# Fitting a Three-Helix Grip to a Tetratricopeptide Repeat Protein

The target is a tetratricopeptide repeat protein from Paenibacillus, possibly one domain of it. The binder is a 74-residue miniprotein.

Target sequence: MDGEIQIQKAYESILSNDFEGAIEWFEKAIEAEPDNASYHYKLSFTYARNIKISKALQHAETASTLEPDNETYLYHLTTLKAKALVAEADKYLQQTVEQFQTAVALLKQAAALDPLSVEAQVGLAAAYAGIDDYSSALVAVKEALRLNPQHELAAAMLKQYRKRLR

Starting binder sequence: MTKEEMKEVYIRALDKVMEEKGLTEEEMEKVYEELPIEEKVDLLYDMYDPVEDSNPEALQKELEKAISFIIDKM

Structure prediction before any mutation:
């Protein structure tokens, strides 16, 4: 079968909250139809939901390569690149001042790729705080709250960082 | 399609399968607990492809098959 049965089983898995199973079925669908961009796109979302950002990125890149004019695939890829940069920056947020500066650079890139990323702004606030730049940290945390007014961590950071400027 | 249109497709698929299987009201309530509309529509919309998934009738048939399989295993 040309992947249709495997896609059906992937939907069964998704609706059952079995994301590991869904991944396996999408991969089998791709084995049957390796150049089906939609299968790679859907697998990318499934990997991202299962916190496998590196794999999600690989399949998003494949979908966009297969159909380079598809704006939906490009938007998804761009969003995932931003998420990957945020995840990379996290390795530096509990380290030396030099590493906090590296995190700032990565998170500025993430925010440029996805200006709607709350996570990029929250990370950027933490990175600026790590280099004692609380003025810039407050700018980032306020942007995070503009994007998501209900963000509990950003609200806590706002209160904490205001104290450091006093 | 919009997220509201996908919700309508999901509800139609769910209702059709429950009707075909002749579920009691108690069984239908269990289905709503296992297949909550808002949660499942969110999942389906996250992976929605506007070019490849633009046909609501085709999507409805895919969802009917998946829902039927899940209900049979309850």
């Amino acid at each position: 079968m040309d992947g249709e049965i495997q896609i059906q089983k992937a939907y069964e898995s998704i609706l059952s909250n079995d994301f590991e199973g869904a991944i396996e079925w999408f991969e089998k669908a791709i084995e049957a139809e390796p150049d089906n961009a939609s299968y790679h796109y859907k697998l990318s979302f499934t990997y991202a939901r299962n916190i496998k950002i590196s794999k999600a990125l690989q399949h998003a890149e494949t979908a966009s390569t297969l159909e380079p004019d598809n704006e939906t695939y490009l938007y998804h890829l761009t969003t995932l690149k931003a998420k990957a940069l945020v995840a990379e920056a996290d390795k530096y947020l509990q380290q030396t001042v030099e590493q906090f500066q590296t995190a700032v650079a990565l998170l500025k890139q993430a925010a440029a790729l996805d200006p709607l990323s709350v996570e990029a702004q929250v990370g950027l606030a933490a990175a600026y705080a790590g280099i004692d730049d609380y003025s810039s940290a407050l700018v980032a945390v306020k942007e995070a709250l503009r994007l998501n007014p209900q963000h509990e961590l950003a609200a806590a950071m706002l209160k904490q960082y205001r104290k450091r400027l006093r | 399609m919009t997220k509201e249109e996908m919700k309508e497709v999901y509800i139609r698929a769910l209702d059709k399968v429950m009707e075909e299987k002749g579920l009691t009201e108690e069984e239908m309530e269990k289905v709503y607990e296992e297949l909550p509309i808002e949660e499942k529509v969110d999942l389906l919309y996250d992976m929605y492809d506007p070019v490849e998934d633009s046909n609501p009738e085709a999507l409805q048939k895919e969802l009917e098959k998946a829902i039927s399989f899940i209900i049979d295993k309850m």

All structures and binding effects described here are computed predictions; none has been measured.

## The site

The modelled site is mostly helical. Target residues Tyr11, Ile14, Leu15 and Phe19 offer a greasy surface, with Asn17 in a loop beside it. Further along lie Ser38, Tyr41, Lys42, Phe45, Arg49 and Tyr73, a mix of aromatic, polar and charged groups.

The binder meets this surface with helix 3, the loop after it and helix 4. In the starting design, binder Leu43, Leu44 and Met47 supply much of the greasy contact, while Lys40, Asp46, Asp49 and Asp53 make polar or charged contacts. This design is the first parent sequence, against which replacements are judged.

## Helix 3 and the loop that follows

### Round 1

Problem: What do leucine 35 to isoleucine, lysine 40 to methionine, leucine 43 to tyrosine and tyrosine 48 to arginine do together? Positions 40 and 43 sit on helix 3; 35 and 48 are in loops.

Solution: The set is predicted to be strongly damaging, so the parent sequence stays. In the parent, Lys40 hydrogen-bonds to target Asn17 and the backbone of Leu15, while Leu43 packs against Ile14, Phe19 and Arg49. The variant cannot be placed reliably, so its new contacts are unknown. Methionine cannot replace lysine's hydrogen bonds, which may contribute, but four changes share the result.

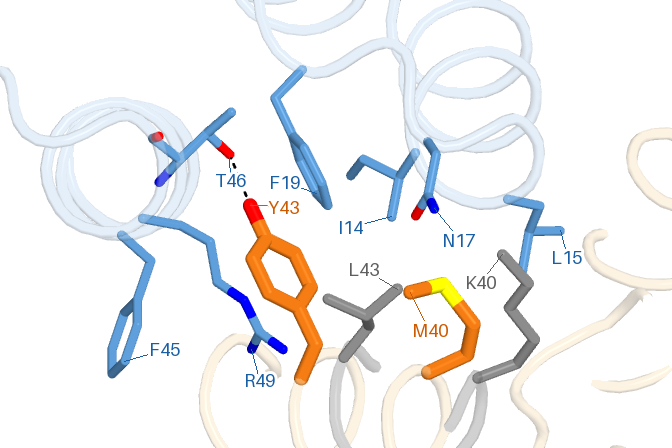
Leucine 43 to tyrosine and lysine 40 to methionine near target Ile14, Asn17, Phe19 and Arg49, with old side chains gray, new ones orange and target residues blue. The close-ups each come from a single predicted structure, whose polar contacts are dashed; the text follows the consensus of the predictions, so the two can differ.

### Round 2

Problem: How does the binder respond to glutamate 39 to arginine, lysine 40 to isoleucine and leucine 44 to glycine on helix 3, plus glutamate 52 to aspartate in the loop?

Solution: Strongly damaging, according to the prediction; the parent sequence is kept. Glu39 and Lys40 both hydrogen-bond to target Asn17, Leu44 packs on Tyr11 and Leu15, and Glu52 rests on Ser38. The model gives no dependable position for the variant. Glycine has no side chain to fill leucine's place, a likely handicap, though its separate effect is unknown.

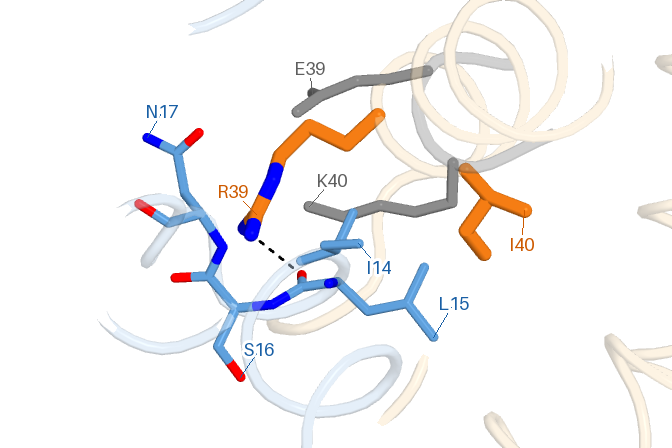
Lysine 40 to isoleucine and glutamate 39 to arginine beside target Leu15 and Asn17.

### Round 3

Problem: Can the interface accept leucine 44 to tyrosine on helix 3, tyrosine 48 to phenylalanine and aspartate 53 to glycine in the loop, and alanine 66 to glutamate on helix 4?

Solution: This combination is predicted to be severely damaging, and the parent sequence does not change. Asp53 forms a salt bridge, a pairing of opposite charges, with target Lys42; glycine cannot. Ala66 packs against Tyr11 and Glu12, so a glutamate there may also meet like charge. These are inferences, because the variant's own placement is uncertain.

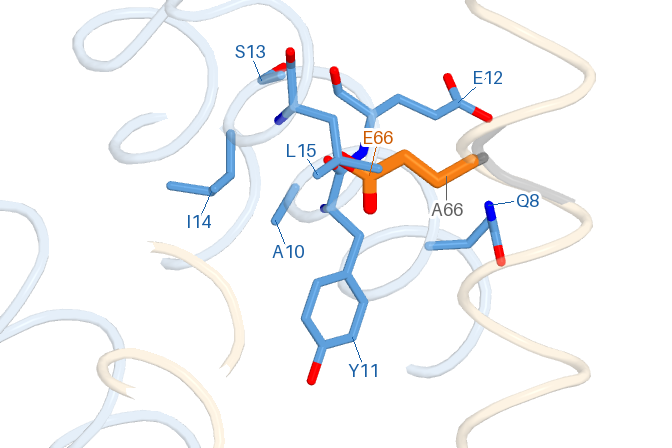
Alanine 66 to glutamate near target Tyr11 and Glu12, with the variant laid onto the earlier design's pose.

## Helix 4 and the neighbouring loops

### Round 4

Problem: What follows from leucine 35 to valine in a loop and glutamate 62 to arginine on helix 4?

Solution: The pair is predicted to be advantageous and becomes the new parent sequence. Glu62 only packs on target Tyr11. Arg62 keeps that contact, adds a salt bridge with Glu4, and its backbone hydrogen-bonds to Gln8. Val35 loses a slight touch on Leu15, and two packing contacts elsewhere disappear. The new charge pairing probably helps, although the two replacements are not separated.

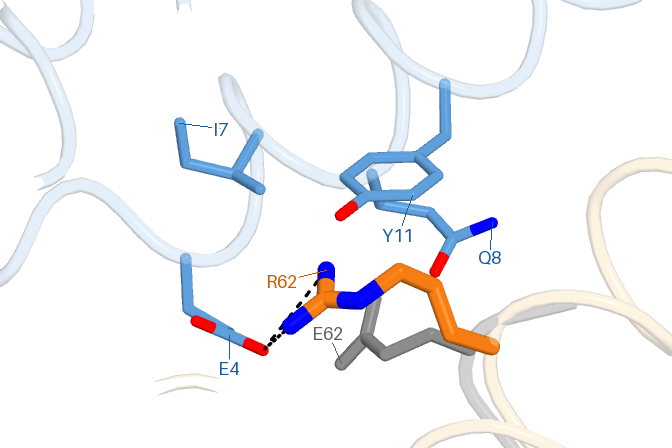
Glutamate 62 to arginine beside target Glu4, Ile7, Gln8 and Tyr11.

### Round 5

Problem: Is there room for proline 50 to methionine in the loop and isoleucine 67 to tyrosine on helix 4?

Solution: The prediction is strongly damaging, leaving the parent sequence as it was. Pro50 packs on target Thr72, whereas Ile67 makes only slight contact with Leu15. Tyrosine is much bulkier than isoleucine and may fit poorly, but the model cannot settle the variant's position, and the contacts do not show which replacement matters more.

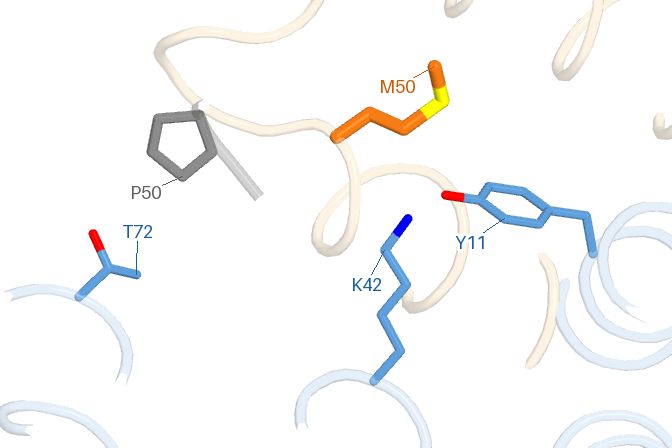
Proline 50 to methionine near target Thr72, with the variant laid onto the earlier design's pose.

### Round 6

Problem: What changes with valine 35 back to leucine in the loop, leucine 43 to valine on helix 3, and lysine 61 to glutamate and leucine 63 to isoleucine on helix 4?

Solution: Together they are predicted to be advantageous, and all four enter the parent sequence. Val43 keeps the packing of Leu43 on target Ile14, Phe19 and Arg49 with a smaller side chain. Leu35 regains its light touch on Leu15, Ile63 loses slight contacts, and residue 61 touches nothing before or after. Ala66 again packs on Tyr11. These small shifts do not fully explain the gain.

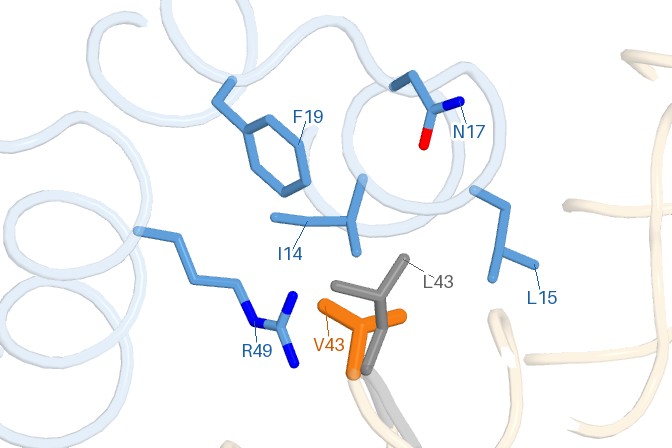
Leucine 43 to valine beside target Ile14, Phe19 and Arg49.

### Round 7

Problem: How do aspartate 49 to isoleucine in the loop and arginine 62 to alanine, isoleucine 67 to leucine and phenylalanine 69 to tyrosine on helix 4 fare as a group?

Solution: They are predicted to be highly damaging; the parent sequence is retained. Asp49 hydrogen-bonds to target Ser38 and Tyr73, and Arg62 pairs with Glu4. Isoleucine and alanine cannot reproduce those side-chain interactions, a plausible reason for the loss. The variant has no trustworthy placement, so the shares remain unresolved.

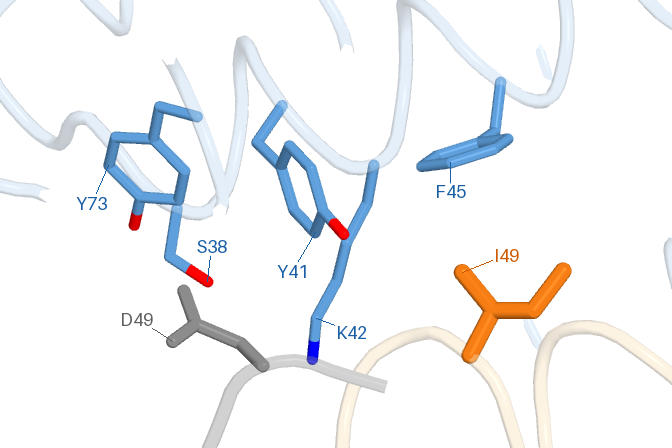
Aspartate 49 to isoleucine near target Ser38, Tyr41 and Tyr73, with the variant laid onto the earlier design's pose.

### Round 8

Problem: What do alanine 66 to tyrosine and isoleucine 70 to valine do on helix 4?

Solution: A large damaging effect is predicted, and the parent sequence stands. Ala66 packs on target Tyr11 and Glu12; Ile70 packs on Leu15. Valine is only slightly smaller than isoleucine, while tyrosine is far larger than alanine, so crowding at 66 is a reasonable suspicion. The uncertain model cannot confirm it.

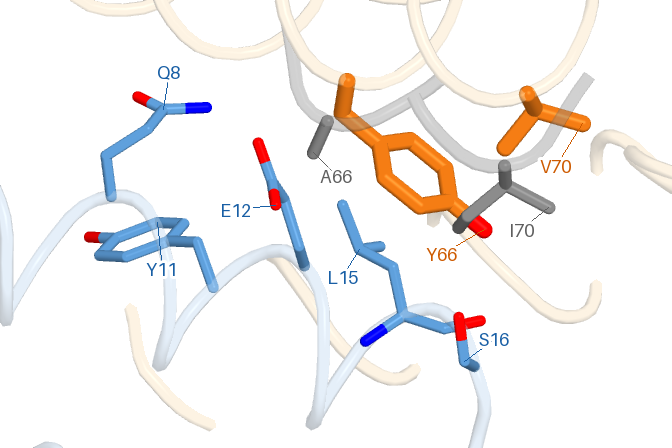
Alanine 66 to tyrosine and isoleucine 70 to valine near target Tyr11, Glu12 and Leu15.

## The acidic pair at 46 and 49

### Round 9

Problem: Can the binder do without its acids if aspartate 46 becomes serine at helix 3 and aspartate 49 becomes proline in the loop?

Solution: The replacements are predicted to be strongly damaging, so neither is carried forward. Asp46 forms a salt bridge with target Arg49 and packs on Phe45; Ser46 has no lasting contact. Asp49's hydrogen bonds to Ser38 and Tyr73 give way to a faint touch on Arg49. The whole binder also sits differently, perhaps because both acidic anchors are gone.

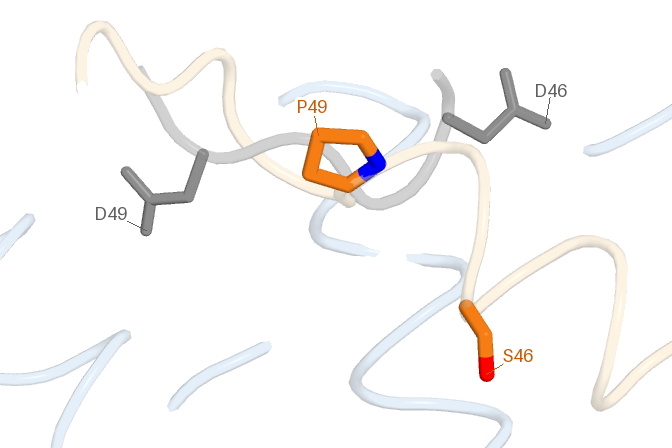
Aspartate 49 to proline and aspartate 46 to serine, with the old binder laid onto the new pose and no target residue close enough to be drawn.

### Round 10

Problem: Does an aromatic side chain suit either position when leucine 35 becomes tryptophan in the loop and aspartate 46 becomes tyrosine on helix 3?

Solution: The computed answer is strongly damaging, and the parent sequence remains in place. Tyr46 still packs on target Phe45 but loses the salt bridge with Arg49, as an uncharged side chain must. Trp35 merely grazes Leu15, as leucine did. The binder shifts, and Glu39 loses its hydrogen bond to Asn17. Losing the charge pair may matter, but tryptophan's part is not isolated.

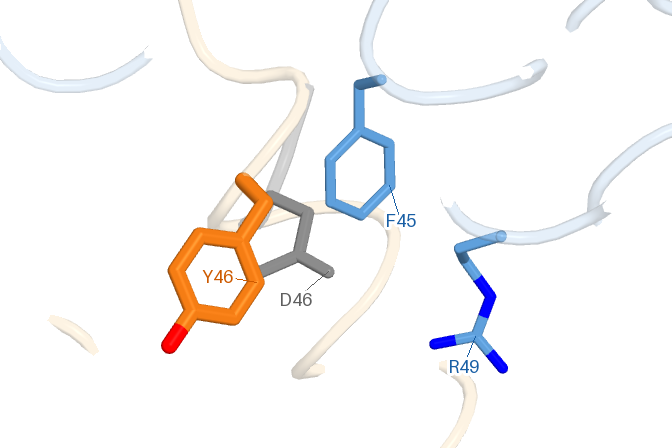
Aspartate 46 to tyrosine beside target Phe45 and Arg49.

## Across helices 3 and 4

### Round 11

Problem: What is the effect of tyrosine 48 to alanine in the loop with arginine 62 to serine on helix 4?

Solution: Expect a strongly damaging change, says the prediction; the parent sequence is unaltered. Ala48 keeps the slight contact with target Tyr41. Ser62 retains the backbone hydrogen bond to Gln8 and adds another from its side chain, but loses the Glu4 salt bridge and the packing on Ile7 and Tyr11. Short, uncharged serine probably cannot make up for arginine.

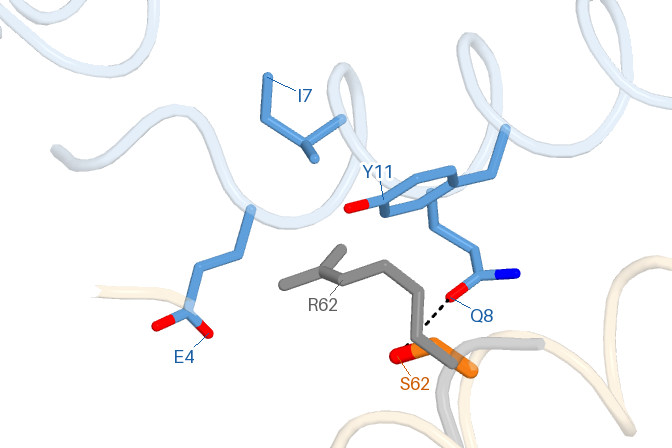
Arginine 62 to serine near target Glu4, Ile7, Gln8 and Tyr11.

### Round 12

Problem: Can greasy contact stand in for polar contact with lysine 40 to phenylalanine on helix 3 and arginine 62 to alanine on helix 4?

Solution: The pair is predicted to be very damaging and is not kept. Phe40 packs on target Leu15 and Asn17 but loses lysine's side-chain hydrogen bonds to both. Ala62 keeps only the backbone bond to Gln8. Ala66 and Ile70 gain packing, yet Glu39 loses Asn17 and Leu44 loses Leu15. The missing polar contacts likely outweigh the added packing.

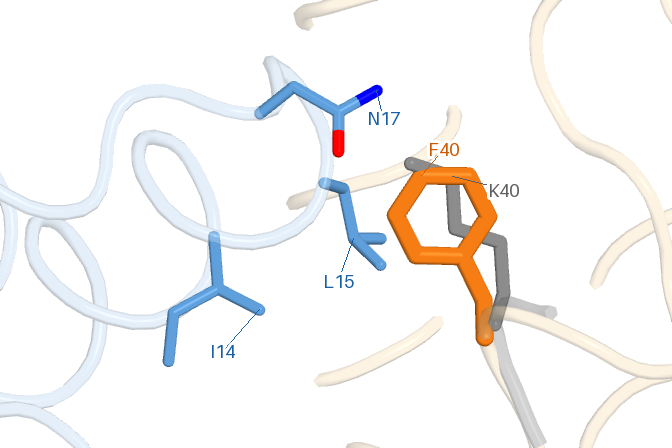
Lysine 40 to phenylalanine beside target Ile14, Leu15 and Asn17.

### Round 13

Problem: How are two tyrosines received on helix 3, replacing aspartate 42 and valine 43?

Solution: Poorly: the double replacement is predicted to be strongly damaging, and the parent sequence persists. Tyr43 still packs on target Ile14, Phe19 and Arg49. Tyr42 loses a faint contact with Arg49, and Glu39 loses its hydrogen bond to Asn17. These modest losses do not account for so large an effect.

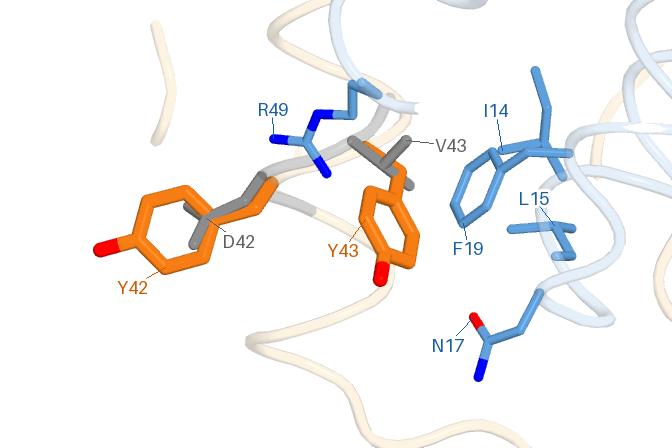
Valine 43 to tyrosine and aspartate 42 to tyrosine near target Ile14, Phe19 and Arg49.

### Round 14

Problem: What if valine 43 on helix 3 is cut back to glycine and arginine 62 on helix 4 to alanine?

Solution: This trimming is predicted to be strongly damaging; the parent sequence holds. Gly43 barely reaches target Ile14 and Arg49 and no longer meets Phe19. Ala62 still packs on Tyr11 and keeps its backbone bond to Gln8, but the salt bridge with Glu4 is gone. Lost bulk and lost charge both offer likely reasons, without a way to divide them.

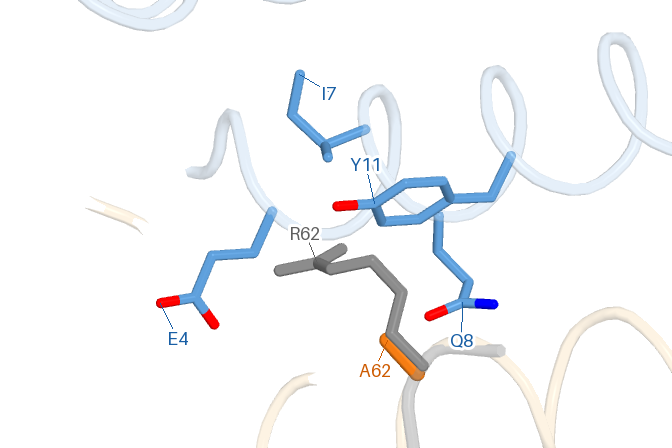
Arginine 62 to alanine beside target Glu4, Ile7, Gln8 and Tyr11.

### Round 15

Problem: Does valine 43 to proline on helix 3 fare differently alongside the same arginine 62 to alanine?

Solution: No, this version too is predicted to be strongly damaging, and the parent sequence stays. Pro43 packs on target Ile14 and Arg49 but not Phe19. Ala62 keeps just the backbone bond to Gln8, and Glu39 releases Asn17. Proline often disturbs helices, which may add to the loss of arginine's charge.

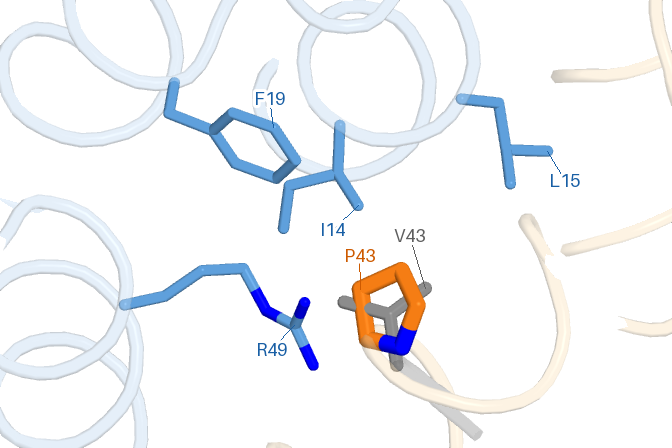
Valine 43 to proline near target Ile14, Phe19 and Arg49.

### Round 16

Problem: Can close relatives serve, with leucine 44 to phenylalanine and aspartate 46 to histidine on helix 3, aspartate 49 to asparagine in the loop and isoleucine 70 to asparagine on helix 4?

Solution: The group is predicted to be strongly damaging and is set aside. Phe44 keeps its packing on target Tyr11 and Leu15. His46 still packs on Phe45 but loses the Arg49 salt bridge; Asn49 loses its hydrogen bonds to Ser38 and Tyr73. Asn70 trades packing on Leu15 for a hydrogen bond to Glu12's backbone. Glu52 gains contacts with Ser38 and Lys42, seemingly too little to compensate for the lost acids.

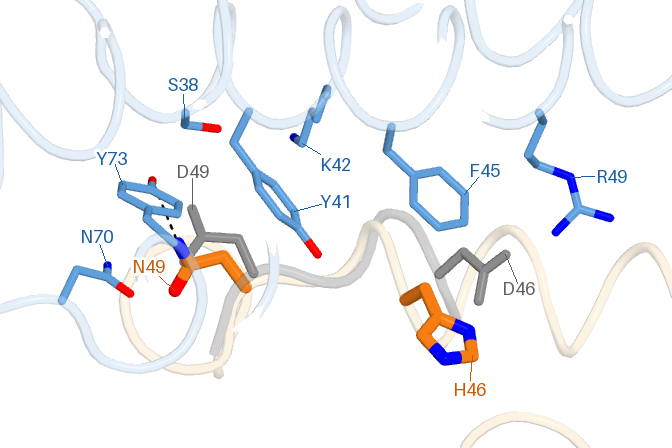
Aspartate 49 to asparagine and aspartate 46 to histidine near target Ser38, Tyr41, Phe45, Arg49 and Tyr73.

## The best design

The parent sequence produced by round 6 is the overall best, and its predicted binding is far better than the starting design's. It differs by valine 43, glutamate 61, arginine 62 and isoleucine 63.

Final binder sequence: MTKEEMKEVYIRALDKVMEEKGLTEEEMEKVYEELPIEEKVDVLYDMYDPVEDSNPEALQERIEKAISFIIDKM

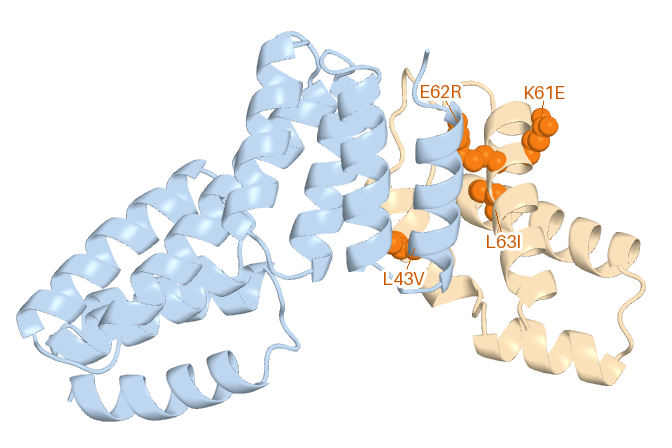
The whole final complex, with the target pale blue, the binder pale orange and the side chains that differ from the start shown as orange spheres.

## What this target wants from a binder

The predictions favor a compact greasy centre framed by well-placed charges. At binder position 43, valine is the preferred choice, meeting target Ile14, Phe19 and Arg49; tyrosine, glycine and proline all appear in damaging combinations. Leucine 44 suits Tyr11 and Leu15, and isoleucine 70 also packs on Leu15. Small alanine 66 is the safer choice beside Tyr11 and Glu12.

Around that centre, the predictions favor arginine at 62 to pair with target Glu4. Every set that swaps it for alanine or serine is damaging, though always with other changes. Lysine 40 suits Asn17 and the backbone of Leu15, and greasy substitutes there have fared badly in company. Aspartate 46 answers Arg49, aspartate 49 answers Ser38 and Tyr73, and aspartate 53 answers Lys42.

The main things to avoid are removing these charges, even for similar-sized polar groups, and placing large side chains where small ones fit. Because every round combines replacements, these remain working preferences rather than proven single-residue rules. Keeping a contact is no guarantee either: tyrosine 43 preserves its packing, yet its pair is still predicted to be strongly damaging.